Q: The target is bacterial holo-[acyl-carrier-protein] synthase.

Target sequence: MHTIAHGIDLTDIPRISQMLQKHGQHFLDRCFTPTEQELASKGMTARRDEFLAGRFAAKEAVLKALGTGISEGINWTDVEVLRIGNGKPKVILHNMAADLAAEQGIQDVLISISHIKSHAMASAIAIGSSAPN

Starting binder sequence: MSDKEEFKRLLERASEIQYAIEDTKDEEEKARLREELRRVLRRALEVAERDEDIRAEIRRRFGKLDPNNLEDLLFKLWIVWYLGLGVR

Co-folded model of the target and the binder:
Amino acid sequence: MHTIAHGIDLTDIPRISQMLQKHGQHFLDRCFTPTEQELASKGMTARRDEFLAGRFAAKEAVLKALGTGISEGINWTDVEVLRIGNGKPKVILHNMAADLAAEQGIQDVLISISHIKSHAMASAIAIGSSAPN
Amino acid sequence: MSDKEEFKRLLERASEIQYAIEDTKDEEEKARLREELRRVLRRALEVAERDEDIRAEIRRRFGKLDPNNLEDLLFKLWIVWYLGLGVR
């Protein structure tokens, strides 16, 4: 097992707020899974935008690690960021994003999310084995 | 006016047209507004091609944009404006 790829992204938290203000539920449905949206709604409203910005940054970081973007067959909802029992974020890949990861020998994607008042940041490390495995 | 300012102005105009389409009951007027929306978004893409930051963000995030789905196109261009052109 070794590092195959990595990605990093920054997301402006007030700009997430502006997208929500402009597009509302349409923005949420296009960019976040129902589970992510439910997790975002459990805290205070100010924490919602921060939470969503972190997830958006994580999705972008993962897509960079895969060497792709949003395209035919790959959507932001195909990179799902959940929490596991200890509170750490966990990435689940769906559909063509999962297929692309498998083709590269990726077995897991590790992420870390941090933020300050103005920005959320995420890093993604894809780990696995080369094609012989 | 800078290319970024022109880009935003065109997206705002496109959004206004889209709201007008939603408010209009006359199918002939809807058809005219859709054609106007198509022209405005085509112009926004031309401006986007001139600005290296906008062009790079479109390519990075989307590769190529589908010009036939006008609502999807407008949404993705707003993603570029708000989330792709980032901080100052």

A: Every structure and binding effect discussed here is computed, not measured.

Q: If the starting binder, our first reference, acquires F62W, which way does binding move?

A: Downward, the prediction says. In a binder loop, F62 rests against the target's I70 and W76. Tryptophan keeps I70 but loses W76, which suggests that the larger ring fits this hydrophobic patch less well. F62 stays.

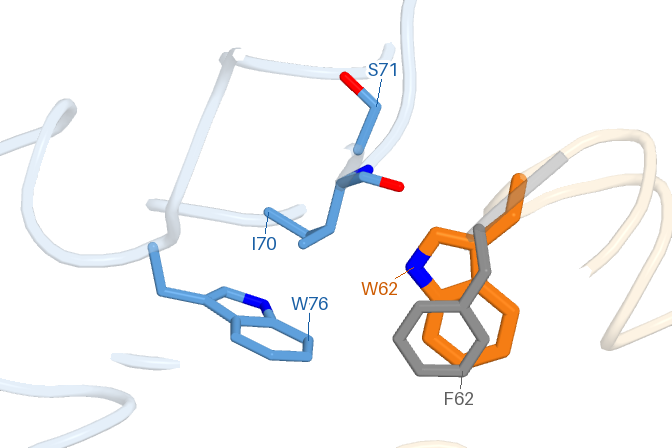
F62W near target I70, S71 and W76, with the old side chain gray, the new one orange and target residues blue. Here and below, any dashes link polar atoms that lie close in one sampled model; the text goes by what most predictions agree on, which may be fewer bonds.

Q: What's the verdict on K76Q?

A: Unfavourable, with weaker predicted binding, so K76 stays. Lysine and glutamine at this position in the binder's helix 4 both only graze target R30, and the contacts don't explain the loss.

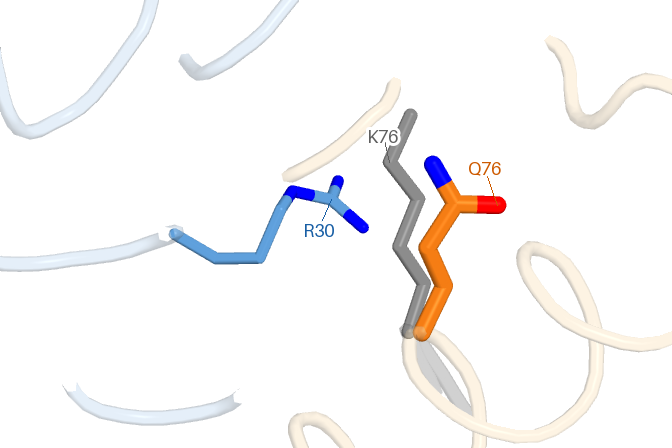
K76Q beside target R30.

Q: Is the G63M variant a stronger binder than the reference?

A: Yes, it is predicted to be stronger, and it becomes the reference. The loop glycine has no lasting contact, whereas methionine lies against target T68, G69 and S71 and forms a backbone-to-backbone hydrogen bond with target I70. The added surface plausibly helps the two loops settle together.

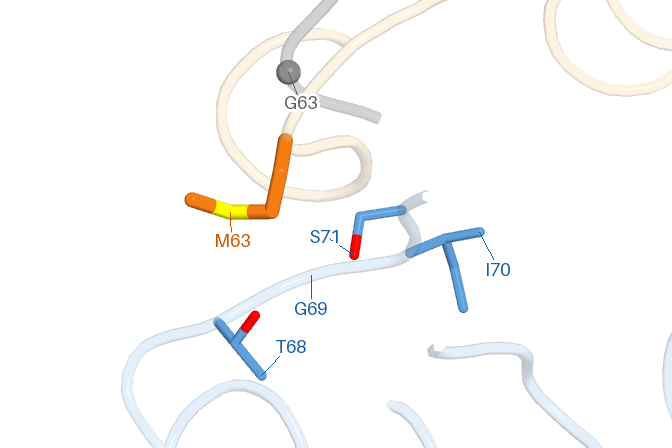
G63M with target T68, G69, I70 and S71.

Q: Suppose the reference acquires E49R+F62Q+I79L. Where does binding go?

A: Downward in the model, so none is kept. Binder position 49, in helix 2, makes no lasting contact either way. Q62 trades target I70 and W76 for T68 and G69, while the binder's M63 loses those two and its backbone bond. In helix 4, L79 keeps target W76 but exchanges M19 and F27 for F56. The disturbed loop may be the cost, though this variant cannot separate the substitutions.

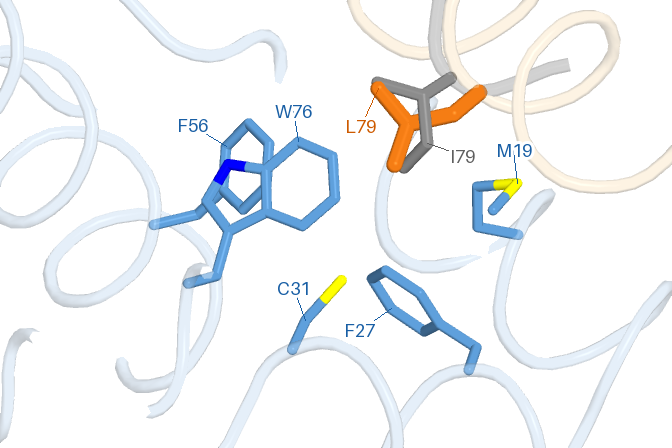
I79L among target M19, F27, C31, F56 and W76.

Q: What's the verdict on L85D?

A: Favourable: predicted binding improves, and D85 joins M63 in the reference. This loop leucine has no stable partner, and aspartate only brushes target R15, though its negative charge may suit that neighbour. The benefit could be indirect. Binder G84 replaces W81 in a backbone hydrogen bond to target R15, binder R88 bonds to target Q18, and binder Y82 reaches target H23. Binder K76 also stops crowding the like-charged target R30, although binder L83 loses target M19.

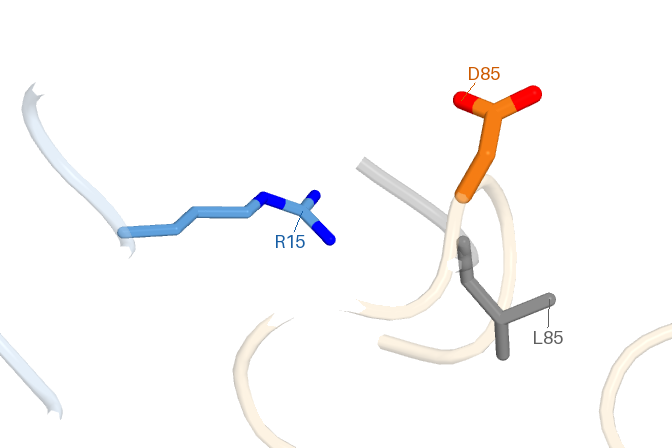
L85D beside target R15.

Q: Does R61L+F62K+F75E bind more strongly than the reference?

A: No, it is predicted to be far weaker and is dropped. No reliable pose emerges, so only the old contacts can guide us. Binder R61, in helix 3, forms a salt bridge with target E60, and F62 covers target I70 and W76. F75, in helix 4, nestles among target M19, H26, F27, R30 and C31. Removing a charge pair while putting charges on largely hydrophobic surfaces probably undoes the fit.

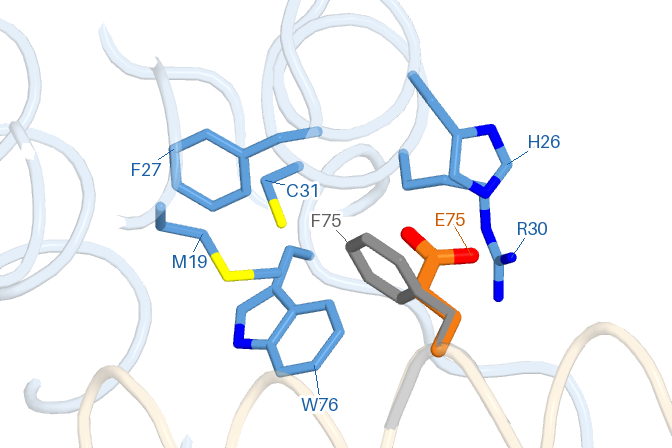
F75E laid onto the earlier design's pose, with target M19, H26, F27, R30, C31 and W76.

Q: If the binder takes on K64Y, which way does binding move?

A: Probably nowhere; the prediction stays flat. The loop lysine skims target I70 and S71, and tyrosine skims only I70. Neither seems to contribute much here, and the reference is unchanged.

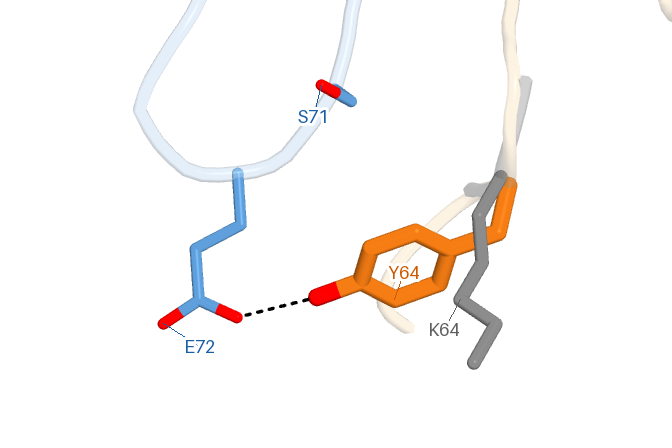
K64Y near target S71 and E72.

Q: How does D72L+I79K+Y82E fare?

A: Very unfavourably, with far weaker computed binding and no dependable pose. All three sit in helix 4. In the reference, which stands, D72 pairs with target R30, I79 fits against target M19, F27 and W76, and Y82 lies along target Q18, M19, K22 and H23. Losing the salt bridge and burying new charges could each be costly.

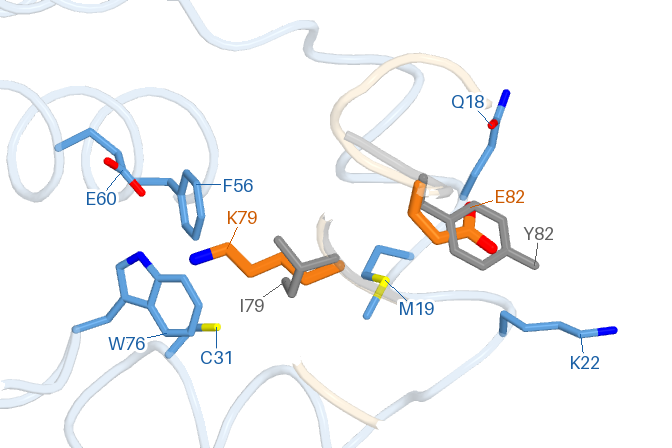
I79K+Y82E laid onto the earlier design's pose, with target Q18, M19, K22, C31, F56, E60 and W76.

Q: Is M63I+I79F+Y82G stronger than the reference?

A: No, far weaker by prediction, and it is set aside. I63 keeps most of methionine's contacts but loses target T68. F79 touches target F56 and W76, giving up M19 and F27. G82 offers a backbone hydrogen bond to target R15 in place of all the tyrosine's packing. Glycine may also loosen helix 4, but no single cause is isolated.

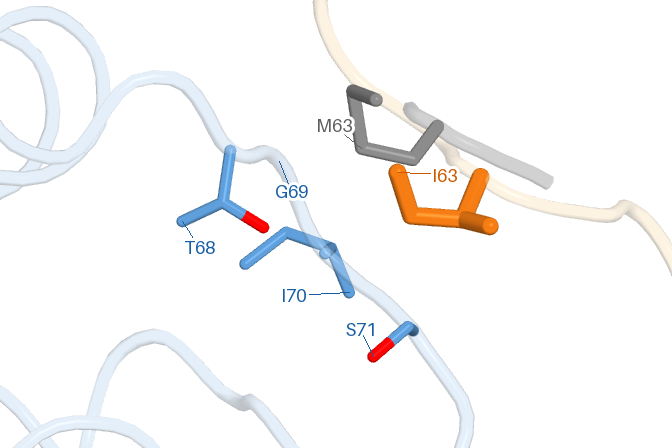
M63I with target T68, G69, I70 and S71.

Q: With I79L alone, where would binding go?

A: It is expected to stay level, so I79 remains. Leucine again keeps target W76 and swaps M19 and F27 for F56, apparently an even hydrophobic trade. That suggests the loss with E49R+F62Q+I79L comes from the other substitutions or from the combination.

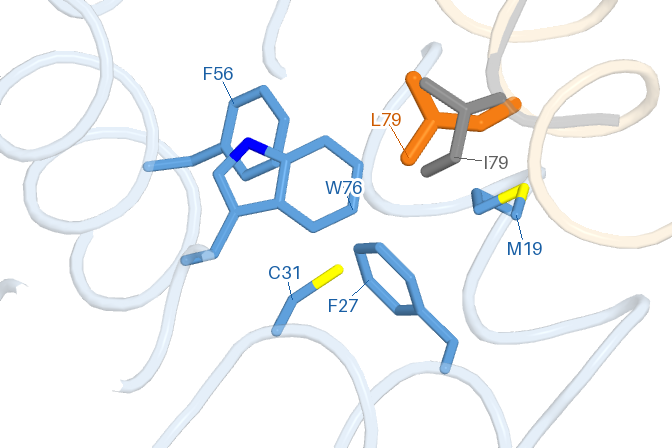
I79L with target M19, F27, C31, F56 and W76.

Q: What's the verdict on M63N+I79V+G84W?

A: Strongly unfavourable, with much weaker modelled binding, so the reference holds. N63 stays on the target loop, adding hydrogen bonds to T68 and the G69 backbone. The smaller V79, however, retains only target W76. In the loop after helix 4, W84 loses glycine's backbone bond to target R15, and binder R88 releases target Q18. Together, these losses seem to outweigh the new polar contacts.

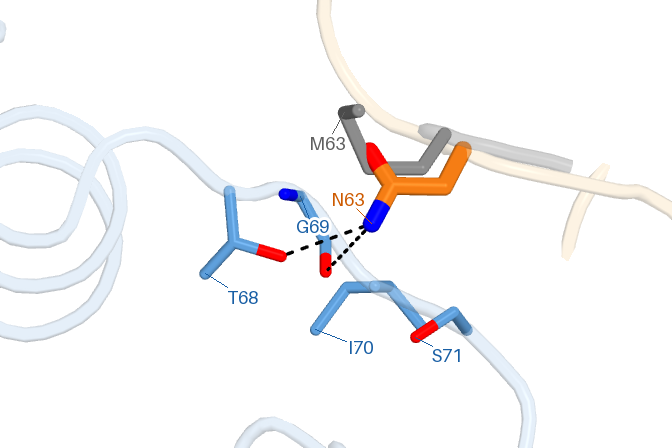
M63N with target T68, G69, I70 and S71.

Q: Is F62Q+K64Y+R88M a stronger binder than the reference?

A: Yes, stronger in the model, and all three enter the reference. Q62 gives up phenylalanine's contacts, touches target T68 and pairs backbones with target S71. Y64 lies against target S71 and E72 and takes over M63's backbone bond to target I70. Binder M63 shifts from target T68 and G69 onto W76, which binder F75 also touches, while binder I79 adds target F56. At the binder's end, M88 loses arginine's bond to target Q18 but replaces a like-charge approach to target R15 with packing.

K64Y is neutral alone and F62Q appears in a losing combination, so the loop substitutions may cooperate, or R88M may supply the gain.

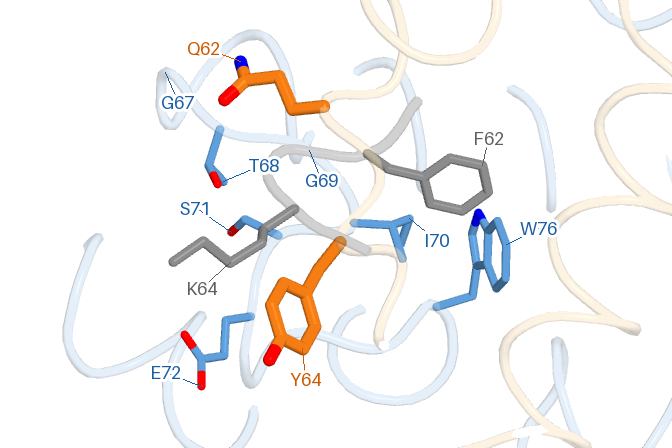
F62Q+K64Y with target G67 through E72 and W76.

Q: If this reference acquires R61L, which way does binding move?

A: Downward, according to the prediction, so R61 stays. Leucine preserves the backbone bond to target I70 but cannot form the salt bridge with target E60. Binder F75 also loses target W76, and binder I79 loses target F56. The charge pair may therefore help seat helix 4 as well.

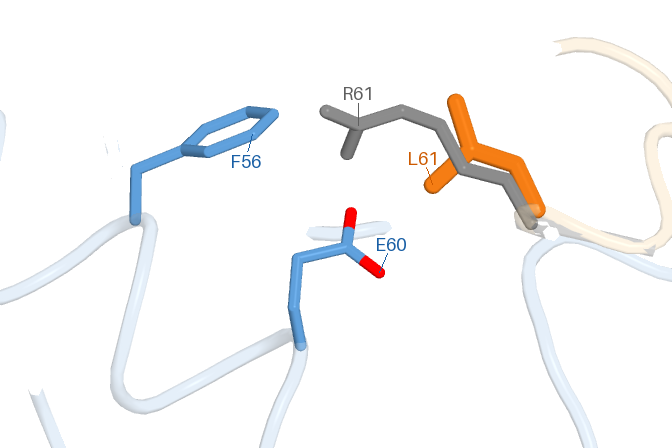
R61L near target F56 and E60.

Q: How does R60N+R61Y+F75Q come out?

A: Unfavourably: predicted binding is far weaker, and the variant is discarded. Binder positions 60 and 61 lose their salt bridges to target D9 and E60, leaving only glancing contacts. Q75 hydrogen-bonds to target R30 instead of filling phenylalanine's pocket. The binder shifts, bringing its Y19 and E22 to target H26 and breaking the backbone bonds of its Q62 and Y64. Several anchors appear to fail together.

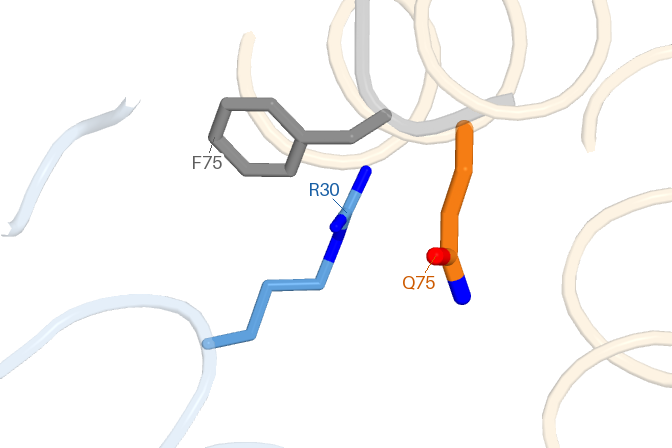
F75Q beside target R30, with the old binder laid onto the new pose.

Q: Is Q62R stronger than the reference?

A: No, it is predicted to be equivalent, and Q62 stays. Arginine keeps the contact with target T68 and the backbone bond to S71, adding a hydrogen bond to the target's G67 backbone. That brings no evident gain, perhaps because exposed hydrogen bonds compete with water.

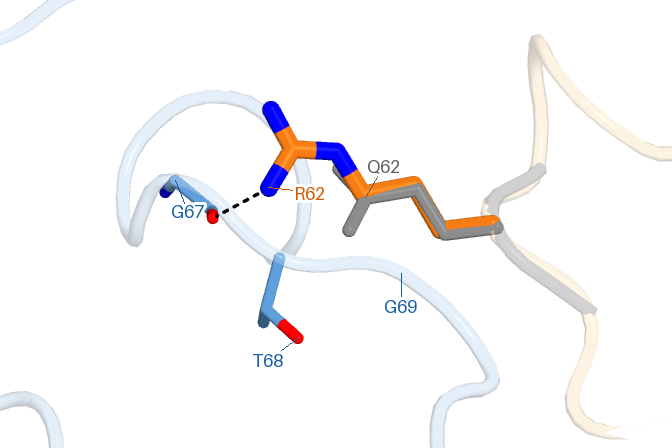
Q62R with target G67, T68 and G69.

Q: Where would L83R take binding?

A: Sharply downward in the model, so L83 is retained. This helix 4 leucine sits against target R15, I16 and F56. Arginine keeps F56, forms a salt bridge with target D9, and hydrogen-bonds to target T11 and the L10 backbone. Meanwhile binder R60 loses target D9, and binder M88 loses target R15. The polar bonds probably cannot repay the lost packing and the cost of stripping water from arginine.

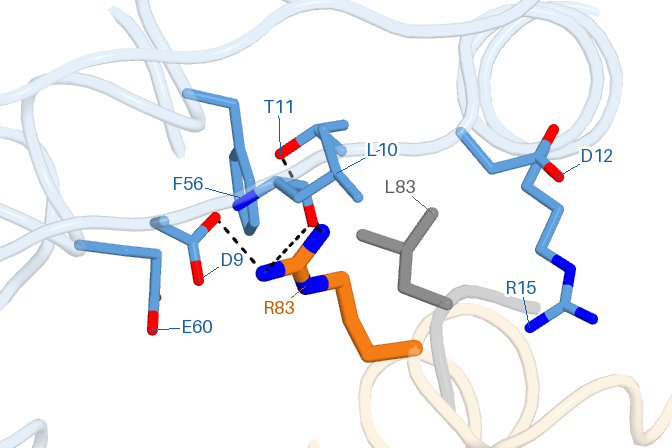
L83R with target D9, L10, T11, D12, R15, F56 and E60.

Q: What's the verdict on R60K?

A: Neutral. Predicted binding is unchanged, and R60 stays. In helix 3, arginine pairs with target D9 but also sits near the target's positive K64, while lysine makes no lasting contact. Losing an attraction and a repulsion together may roughly cancel.

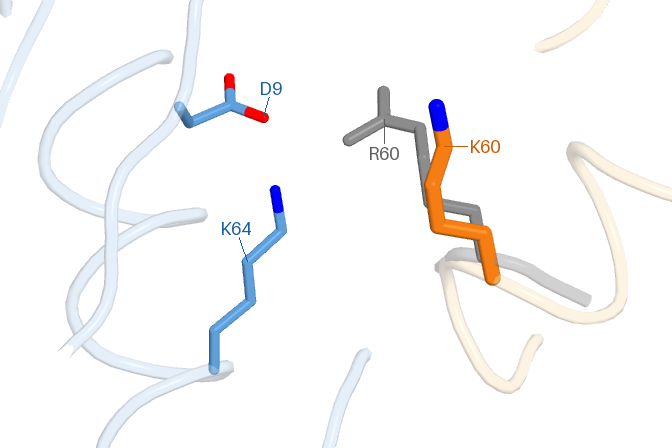
R60K near target D9 and K64.

Q: Does D72Q+F75Y+Y82R bind more strongly than the reference?

A: No, it is computed to be far weaker and is not adopted. Q72 loses the salt bridge to target R30. Y75 keeps target H26, F27 and R30 and gains H23, but leaves M19, C31 and W76, perhaps because its hydroxyl resists burial. R82 merely grazes target R15, abandoning tyrosine's packing against Q18, M19 and K22. Any of these could contribute.

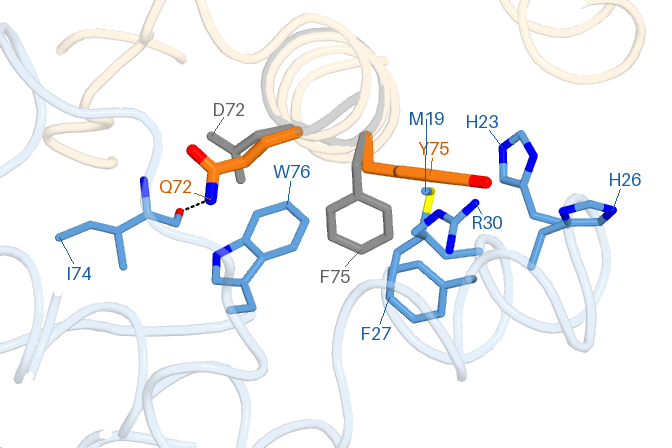
F75Y+D72Q with target M19, H23, H26, F27, R30, I74 and W76, the old binder laid onto the new pose.

Q: If the reference acquires Y64R, which way does binding move?

A: Downward, by prediction, so Y64 stays. Arginine keeps the backbone bond to target I70 and the contacts with S71 and E72, even adding a salt bridge to E72. However, binder Q62 loses its backbone bond to target S71. Tyrosine may hold this loop in a better shape.

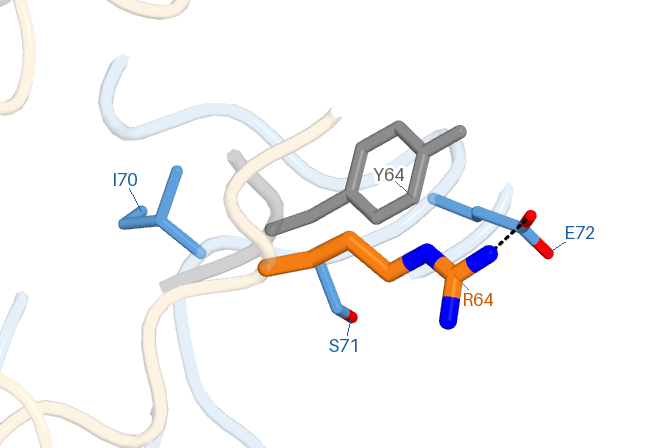
Y64R with target I70, S71 and E72.

Q: Which design is best overall?

A: The one carrying F62Q+G63M+K64Y+L85D+R88M. It is predicted to bind far better than the start, with a confidently modelled interface.

Its sequence: MSDKEEFKRLLERASEIQYAIEDTKDEEEKARLREELRRVLRRALEVAERDEDIRAEIRRRQMYLDPNNLEDLLFKLWIVWYLGDGVM

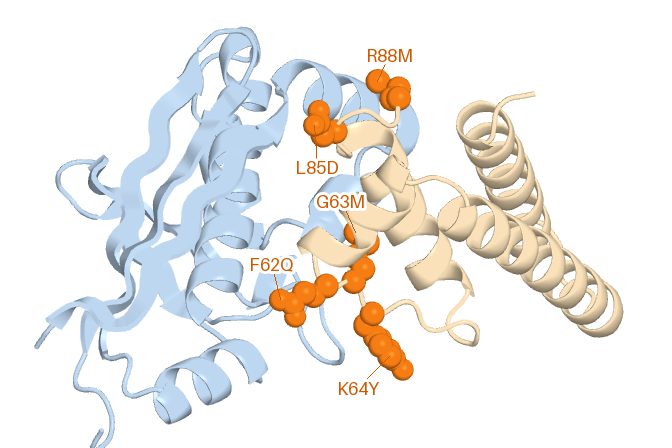
The final complex, with the target pale blue, the binder pale orange and side chains that differ from the start as orange spheres.

Q: What does this target want from a binder?

A: The predictions favour a hydrophobic face on helix 4, with binder F75, I79, Y82 and L83 covering the target surface around I16, M19, F27, F56 and W76. Position 79 accepts leucine, whereas arginine at 83 is very costly. The evidence for F75, Y82 and the binder D72 bridge to target R30 comes only from combined substitutions.

Beside that face, they favour binder R61 paired with target E60, while the bridge from binder R60 seems dispensable. The adjoining loop does best with glutamine or arginine at 62, methionine at 63 and tyrosine at 64, its backbone bonded to target I70 and S71. Near target R15, aspartate is preferred to leucine at binder position 85, and methionine fits at 88.

They disfavour tryptophan at 62 in the starting loop, and variants that put charged, polar or very small residues into the hydrophobic face. A new salt bridge or hydrogen bond is best avoided when it displaces existing packing or backbone pairing.